Researcher: What is the target?

Modeller: A bacterial response regulator, possibly just one domain of it, paired here with a 68-residue minibinder.

Researcher: The target sequence is: MLIVDDNADAAEMMAMLLSSYGHQVQTAGDAESTLRIANEFVPDVILLDIGLLGTDGHTVARILRRDPRFLGTILIALTGYGSARDRERSLESGFDHHVVKPAQIDQLLALIGTPDE

The starting binder is: PSPRERRIQRKLSEIERELKRILKKRPSDEGRRLLRIVRKLKKGKLYSLDEVEYQISLFHQGIKILEQ

In silico complex, binder last:
Amino acid sequence: MLIVDDNADAAEMMAMLLSSYGHQVQTAGDAESTLRIANEFVPDVILLDIGLLGTDGHTVARILRRDPRFLGTILIALTGYGSARDRERSLESGFDHHVVKPAQIDQLLALIGTPDE
Amino acid sequence: PSPRERRIQRKLSEIERELKRILKKRPSDEGRRLLRIVRKLKKGKLYSLDEVEYQISLFHQGIKILEQ
Repeated sequence: MLIVDDNADAAEMMAMLLSSYGHQVQTAGDAESTLRIANEFVPDVILLDIGLLGTDGHTVARILRRDPRFLGTILIALTGYGSARDRERSLESGFDHHVVKPAQIDQLLALIGTPDE
Repeated sequence: PSPRERRIQRKLSEIERELKRILKKRPSDEGRRLLRIVRKLKKGKLYSLDEVEYQISLFHQGIKILEQ
């Protein structure tokens, strides 16, 4: 899976949490590196912290949804904003789920599934 | 520094102390990485207060896993 967050420390901590449950995790700090890394290994899940990426996060989701290789990829928007308008924007951009920070690891694992399944 | 900033610094100091205790009892690379990050955050001013509170929640979840 791929974690996208321009907060490198938060990305490292989230990667460590998810790795403890058996996921193979890579991180990206911006939209360009997200698209490059996704093309290299085609992740099953992308977790995007769009509160920090803003418009770039929505753009990444739209680009990925236009590419057939990522039709099965779970796109999760992670944000500090939980309004109905924010949730609607996430769905319109092609995110499957909208999660308001702070996300509990159990909540994320329920959306992602286990790595051996 | 604001009262919110002081509360956040206290939480970061508590997290640092807990990580030191855990590492003394059970050394791990994951615990050492968390200790580096909390020390970096205590130096201040890299992130907004909302973002630091998010990272505090991640620290608590990480500590829980380390204590398993």

Where does it sit?

Modeller: Its second and third helices lie against a target helix carrying D9, A10, M13, M14, M16 and L17, and beside the target loop from K101 to Q104. The site mixes hydrophobic side chains with polar groups. All structures and binding effects here are computed, not measured.

Researcher: What happens with K40V, Y47N, Y54F and I65M in the binder?

Modeller: This mutant is predicted to weaken binding. K40's salt bridge to target D9 disappears, as do Y47's hydrogen bonds to target N7 and D9. M65 touches only target S20, where isoleucine also reached L17 and Y21. F54 gains hydrophobic neighbours, including target M14 and L78, but these apparently do not cover the losses. The starting design stays.

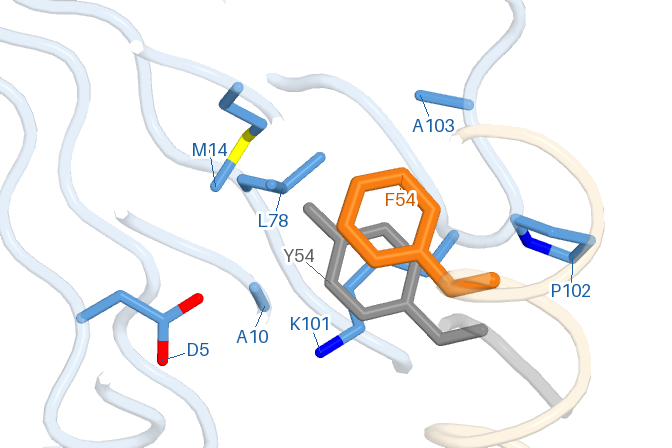
Y54F near target M14, L78, K101 and P102, with the old side chain gray, the new one orange and target residues blue. Here and below, any dashes link polar atoms that lie close in one sampled model; only those that persist from model to model count as bonds in the text.

Researcher: What about E30D, in the second helix?

Modeller: Computed binding goes up. The shorter acid still rests against target M16, and binder R33 gains contact with target E12. A small local adjustment may be responsible, though the contacts do not settle it. E30D is carried forward.

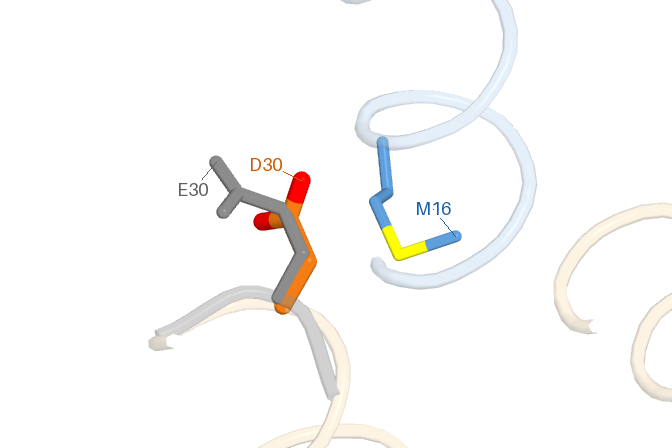
E30D beside target M16.

Researcher: And adding D30S, L58K, Q61E and G62S?

Modeller: That mutant is far less likely to bind, by the model, which cannot place it reliably. Binder L58 lay against target A10 and M13, while Q61 hydrogen-bonded to the backbone of target A103 and I105. Putting charges at both positions could be costly, but the replacements are not separated.

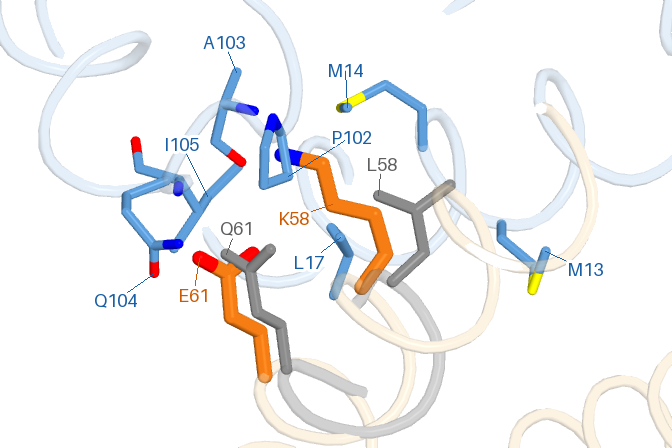
L58K and Q61E laid onto the earlier design's pose, near target M13, L17, A103 and I105.

Researcher: How do L34M, I37H, Y47L and F59L fare?

Modeller: The predicted effect is strongly negative. M34 and L59 keep their predecessors' contacts, and H37 keeps target D9 and M13 but loses E12. L47 has no hydroxyl to hydrogen-bond with target N7 and D9, and binder E51 also loses its bond to N7. Dismantling this polar cluster plausibly contributes.

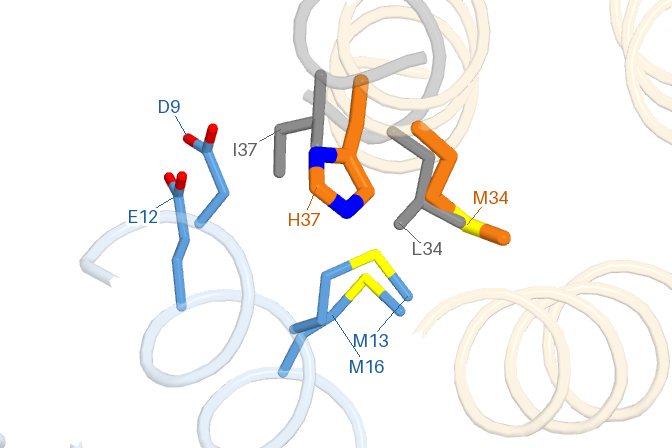
I37H and L34M beside target D9, E12, M13 and M16.

Researcher: What does L58F do alone, in the third helix?

Modeller: Computed binding goes down sharply. The ring trades leucine's contacts with target A10 and M13 for M14, L17 and I105, and binder Q61 loses contact with target Q104. The new partners are hydrophobic, so the problem may be how the ring sits.

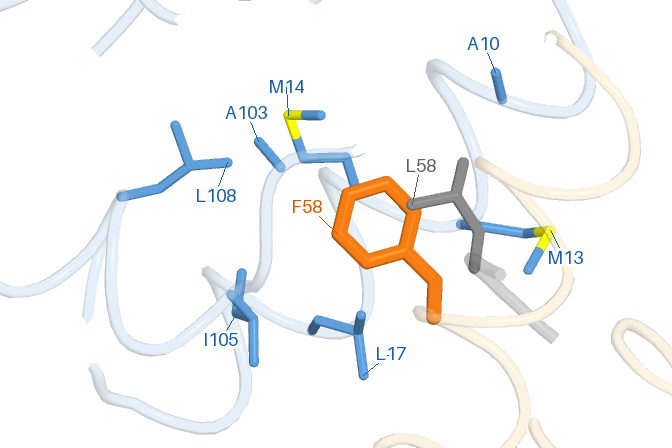
L58F among target A10, M13, M14, L17 and I105.

Researcher: And Q61R?

Modeller: It is predicted to be damaging. Arginine makes a salt bridge with target D106 and a hydrogen bond to Y21, but gives up glutamine's bonds to the backbone of A103 and I105. Binder Y47 also loses its bond to target D9. An amide can both donate and accept hydrogen bonds, which probably suits that backbone better.

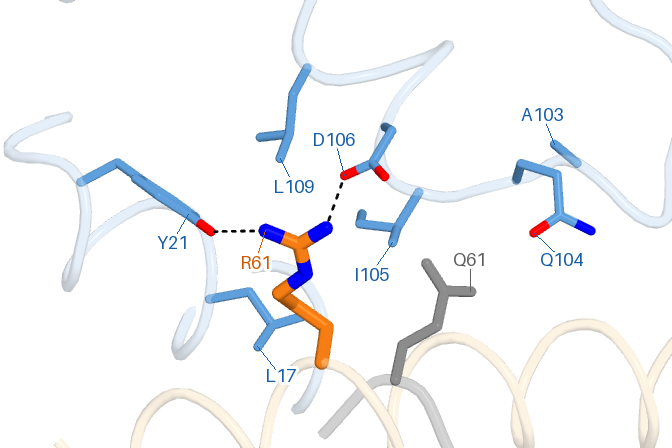
Q61R near target L17, Y21, A103, I105 and D106.

Researcher: What about L58Y?

Modeller: This one is predicted to strengthen binding. Tyrosine gives up target A10 but keeps M13, adds M14, P102 and A103, and hydrogen-bonds to the A103 backbone. Binder E51 also no longer sits close to the like-charged target D5. Phenylalanine lacks only the hydroxyl, so that group likely anchors the ring in a favorable position. L58Y joins E30D in the best design so far.

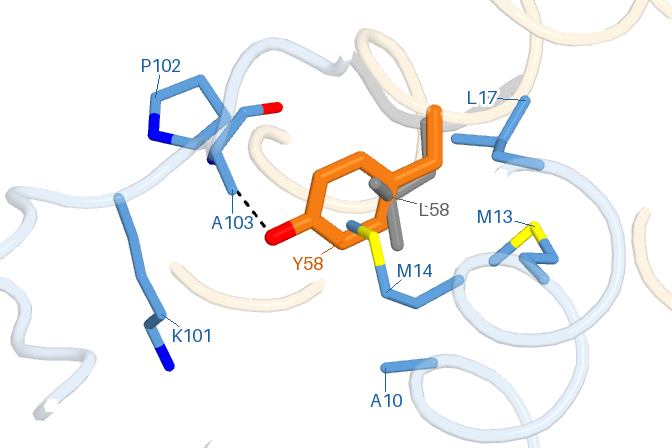
L58Y among target M13, M14, P102 and A103.

Researcher: On that background, what do R33M, L34A, R36I and Y54H do?

Modeller: They are predicted to be very damaging, leaving no dependable binding arrangement. Binder R33 touched target E12, R36 formed a salt bridge with it, L34 covered target M13 and M16, and Y54 met K101 and P102. Losing both positive charges while shrinking the leucine may undermine the second helix's hold.

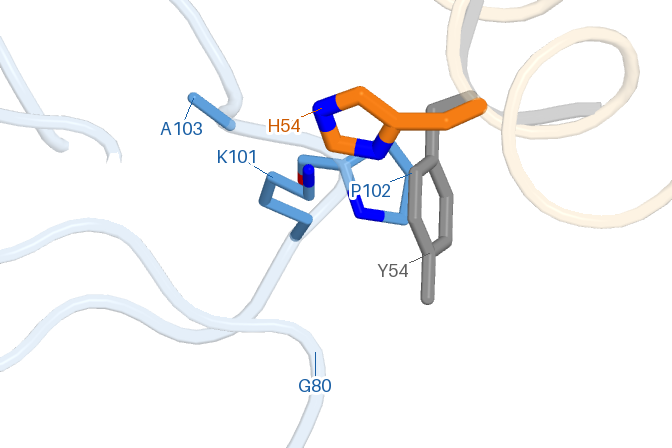
Y54H laid onto the earlier design's pose, near target K101, P102 and A103.

Researcher: And R33H, L34D, F59L and Q61V?

Modeller: By the model, binding becomes much less likely, and the binder's position is uncertain. Aspartate puts a charge where leucine met target M13 and M16, and valine's side chain cannot reproduce Q61's hydrogen bonds. Either could matter, as could the changes beside target E12 and M13 at binder positions 33 and 59.

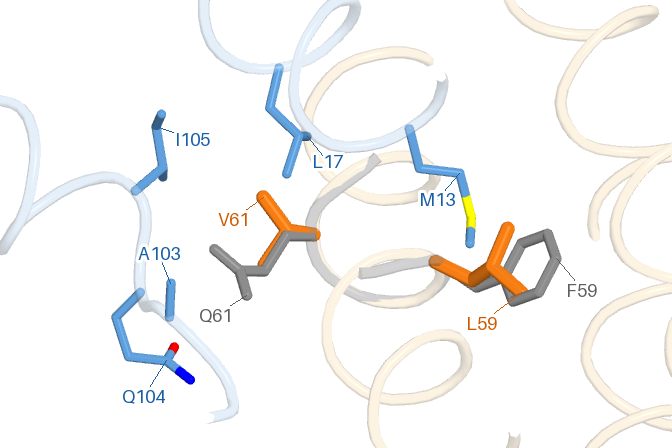
Q61V and F59L laid onto the earlier design's pose, near target M13, L17, A103 and I105.

Researcher: What about R33H with E51L, Y58R and I65V?

Modeller: Again the predicted effect is heavily negative, with no trustworthy placement. Leucine cannot supply E51's hydrogen bond to target N7 or its salt bridge to K101. Arginine brings charge where Y58's ring met target M13 and M14, and valine offers less surface to target L17 and Y21. Their individual shares are unknown.

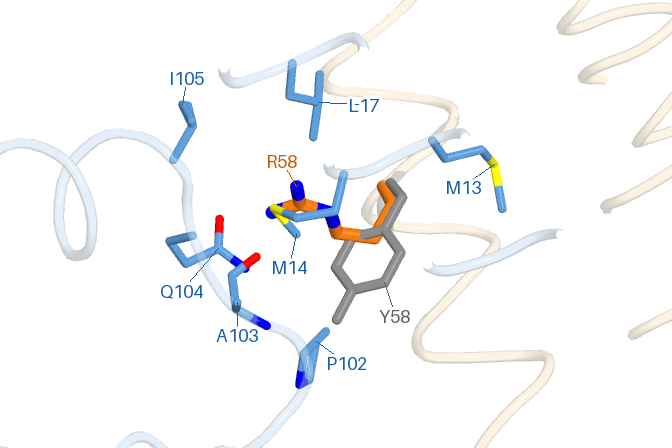
Y58R laid onto the earlier design's pose, near target M13, M14, P102 and A103.

Researcher: And Q61G by itself?

Modeller: It is predicted to weaken binding severely, and the model finds no convincing complex. Glycine removes the side chain that touched target L17 and Q104 and bonded to the loop backbone; it also tends to destabilize helices. Together with Q61R, this suggests a specific need for glutamine.

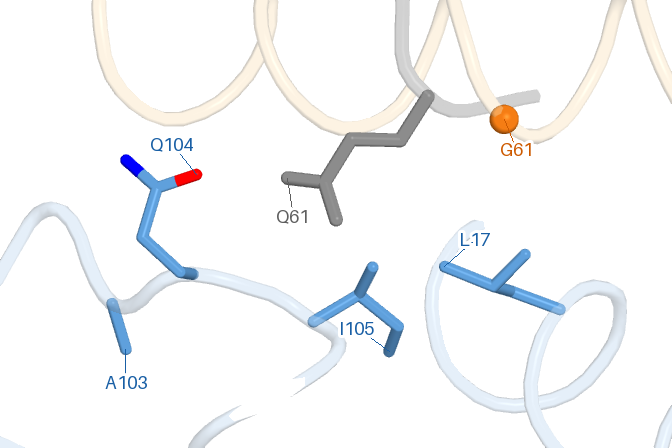
Q61G near target L17, A103, Q104 and I105.

Researcher: What does I65Q do, near the end of the third helix?

Modeller: Computed binding falls steeply. Glutamine keeps isoleucine's contacts with target L17, S20 and Y21, and even adds hydrogen bonds to S20 and Y21, so the contacts alone do not explain it. Perhaps those bonds cannot repay the cost of stripping water from an amide in a largely hydrophobic spot.

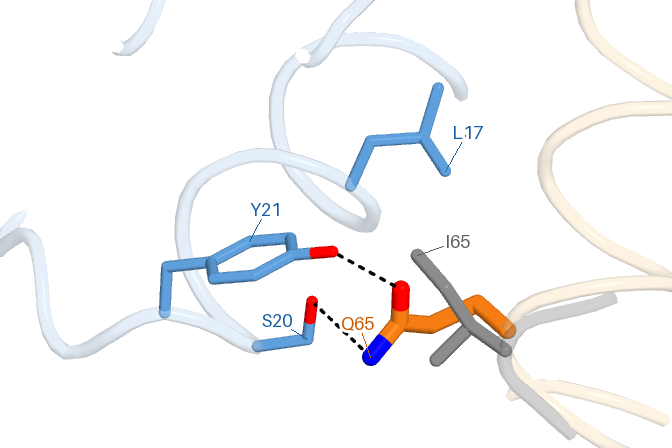
I65Q beside target L17, S20 and Y21.

Researcher: And I65P?

Modeller: That mutant is far less likely to bind, by the model, and has no reliable position on the target. Proline lacks the backbone NH a helix needs, so it may distort the segment that held isoleucine against target L17, S20 and Y21.

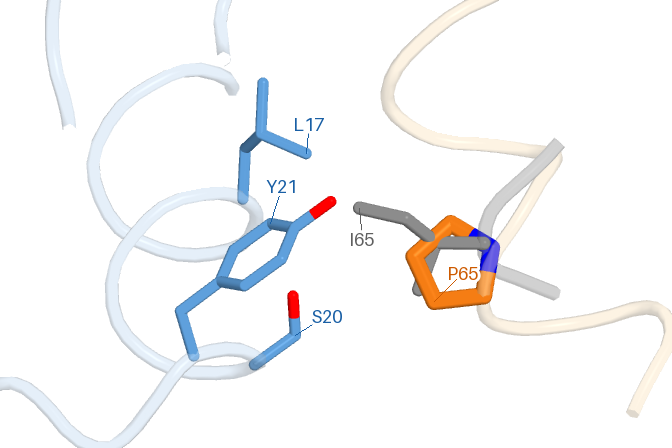
I65P beside target L17, S20 and Y21.

Researcher: What about K24R, in the first helix?

Modeller: It is predicted to be tolerated, with essentially no change. Neither side chain makes lasting contact with the target, and the positive charge is preserved. The best design so far keeps its lysine.

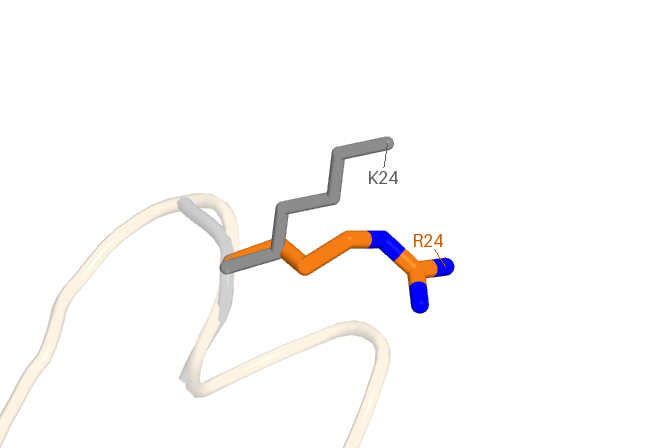
K24R, with no target residue close enough to draw.

Researcher: And E18T, in the same helix?

Modeller: Computed binding stays about level. This position also lies away from the target before and after, which probably explains why losing the charge matters so little. It is not carried forward.

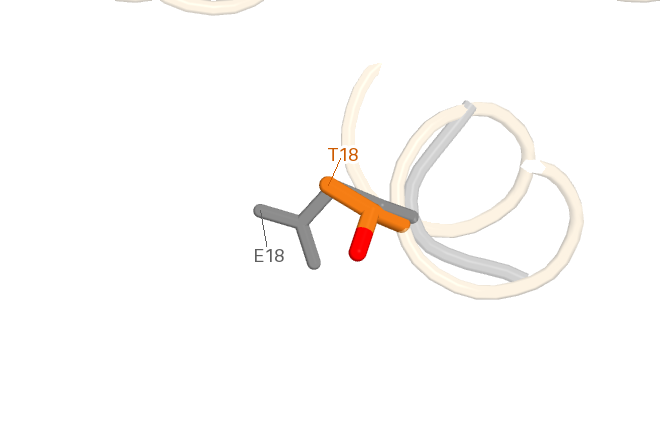
E18T, with no target residue near enough to show.

Researcher: How about L34V, K40R, F59W and G62I?

Modeller: The combination is predicted to be highly damaging. R40 keeps the salt bridge to target D9 and W59 still meets M13, but V34 loses M13. I62 only grazes the target, while binder Y58 loses target M13 and P102, and Q61 loses L17. Extra bulk at positions 59 and 62 may push the third helix out of place.

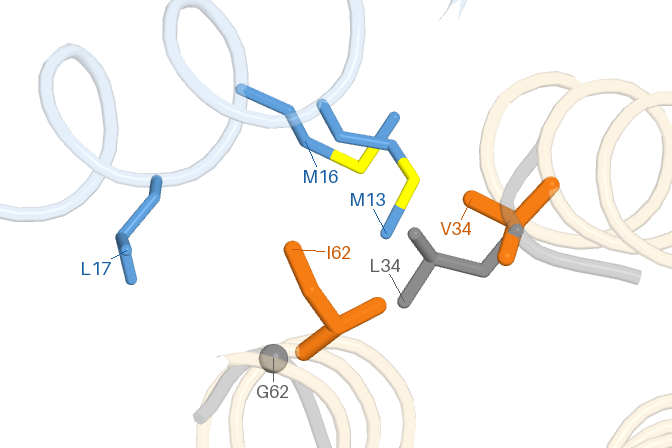
L34V and G62I near target M13, M16 and L17.

Researcher: And K24R, D30E, Y54D and Q55M?

Modeller: The predicted effect is positive, and all are kept. M55 gives up glutamine's hydrogen bond to target N7 but spreads across D9, A10 and M13, a plausible hydrophobic gain. D54 retains target P102 and loses K101. E30, the starting residue restored, still touches target M16, and R24 stays clear of the target. No replacement can take the credit alone.

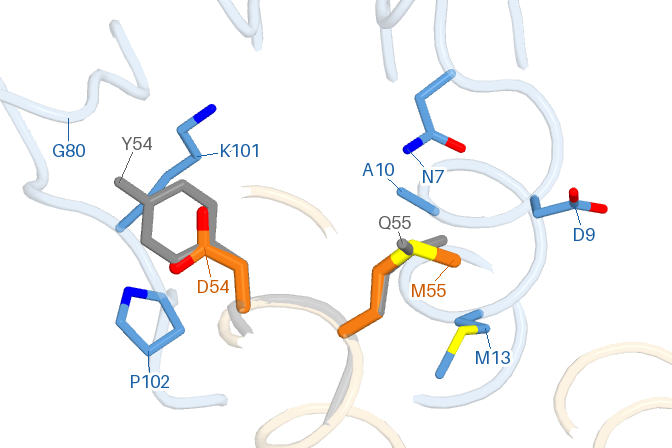
Q55M and Y54D near target N7, D9, A10, M13, K101 and P102.

Researcher: Which design is best overall?

Modeller: That last mutant. It differs from the start by K24R, Y54D, Q55M and L58Y, and is far more likely to bind, by the model, with a confidently predicted interface.

Its sequence is: PSPRERRIQRKLSEIERELKRILRKRPSDEGRRLLRIVRKLKKGKLYSLDEVEDMISYFHQGIKILEQ

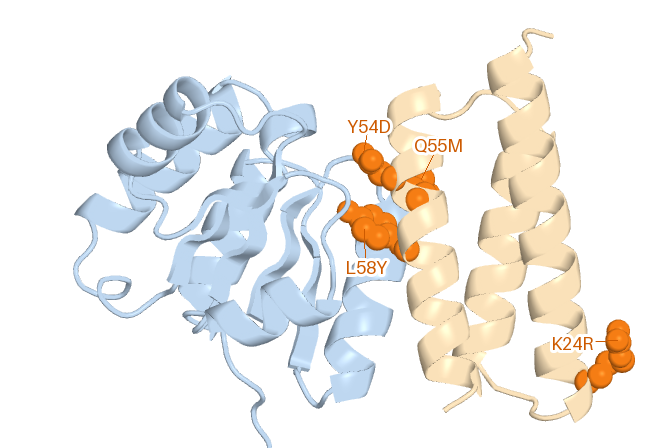
The whole final complex, target pale blue and binder pale orange, with side chains that differ from the start as orange spheres.

Researcher: So what does this target want from a binder?

Modeller: The predictions favor hydrophobic cover for its methionine-rich helix, combined with hydrogen bonds to its loop backbone. Single replacements give the clearest evidence: tyrosine at binder position 58, lying against target M13 and M14 and bonding to A103; glutamine at 61, bonding to target A103 and I105; and isoleucine at 65, against target L17, S20 and Y21.

Combined replacements suggest, less firmly, keeping nonpolar binder residues L34, I37, M55 and F59 around target M13, and binder K40, Y47 and E51 as polar partners for target D9 and N7. Binder position 30 accepts either acid, and positions 18 and 24 tolerate the replacements tried.

The predictions disfavor phenylalanine at 58, arginine or glycine at 61, and glutamine or proline at 65. More tentatively, they argue against charge at 34 or 58 and added bulk at 62. A new hydrogen bond or salt bridge is no guarantee of better computed binding: it appears to help only when the side chain also suits its surroundings.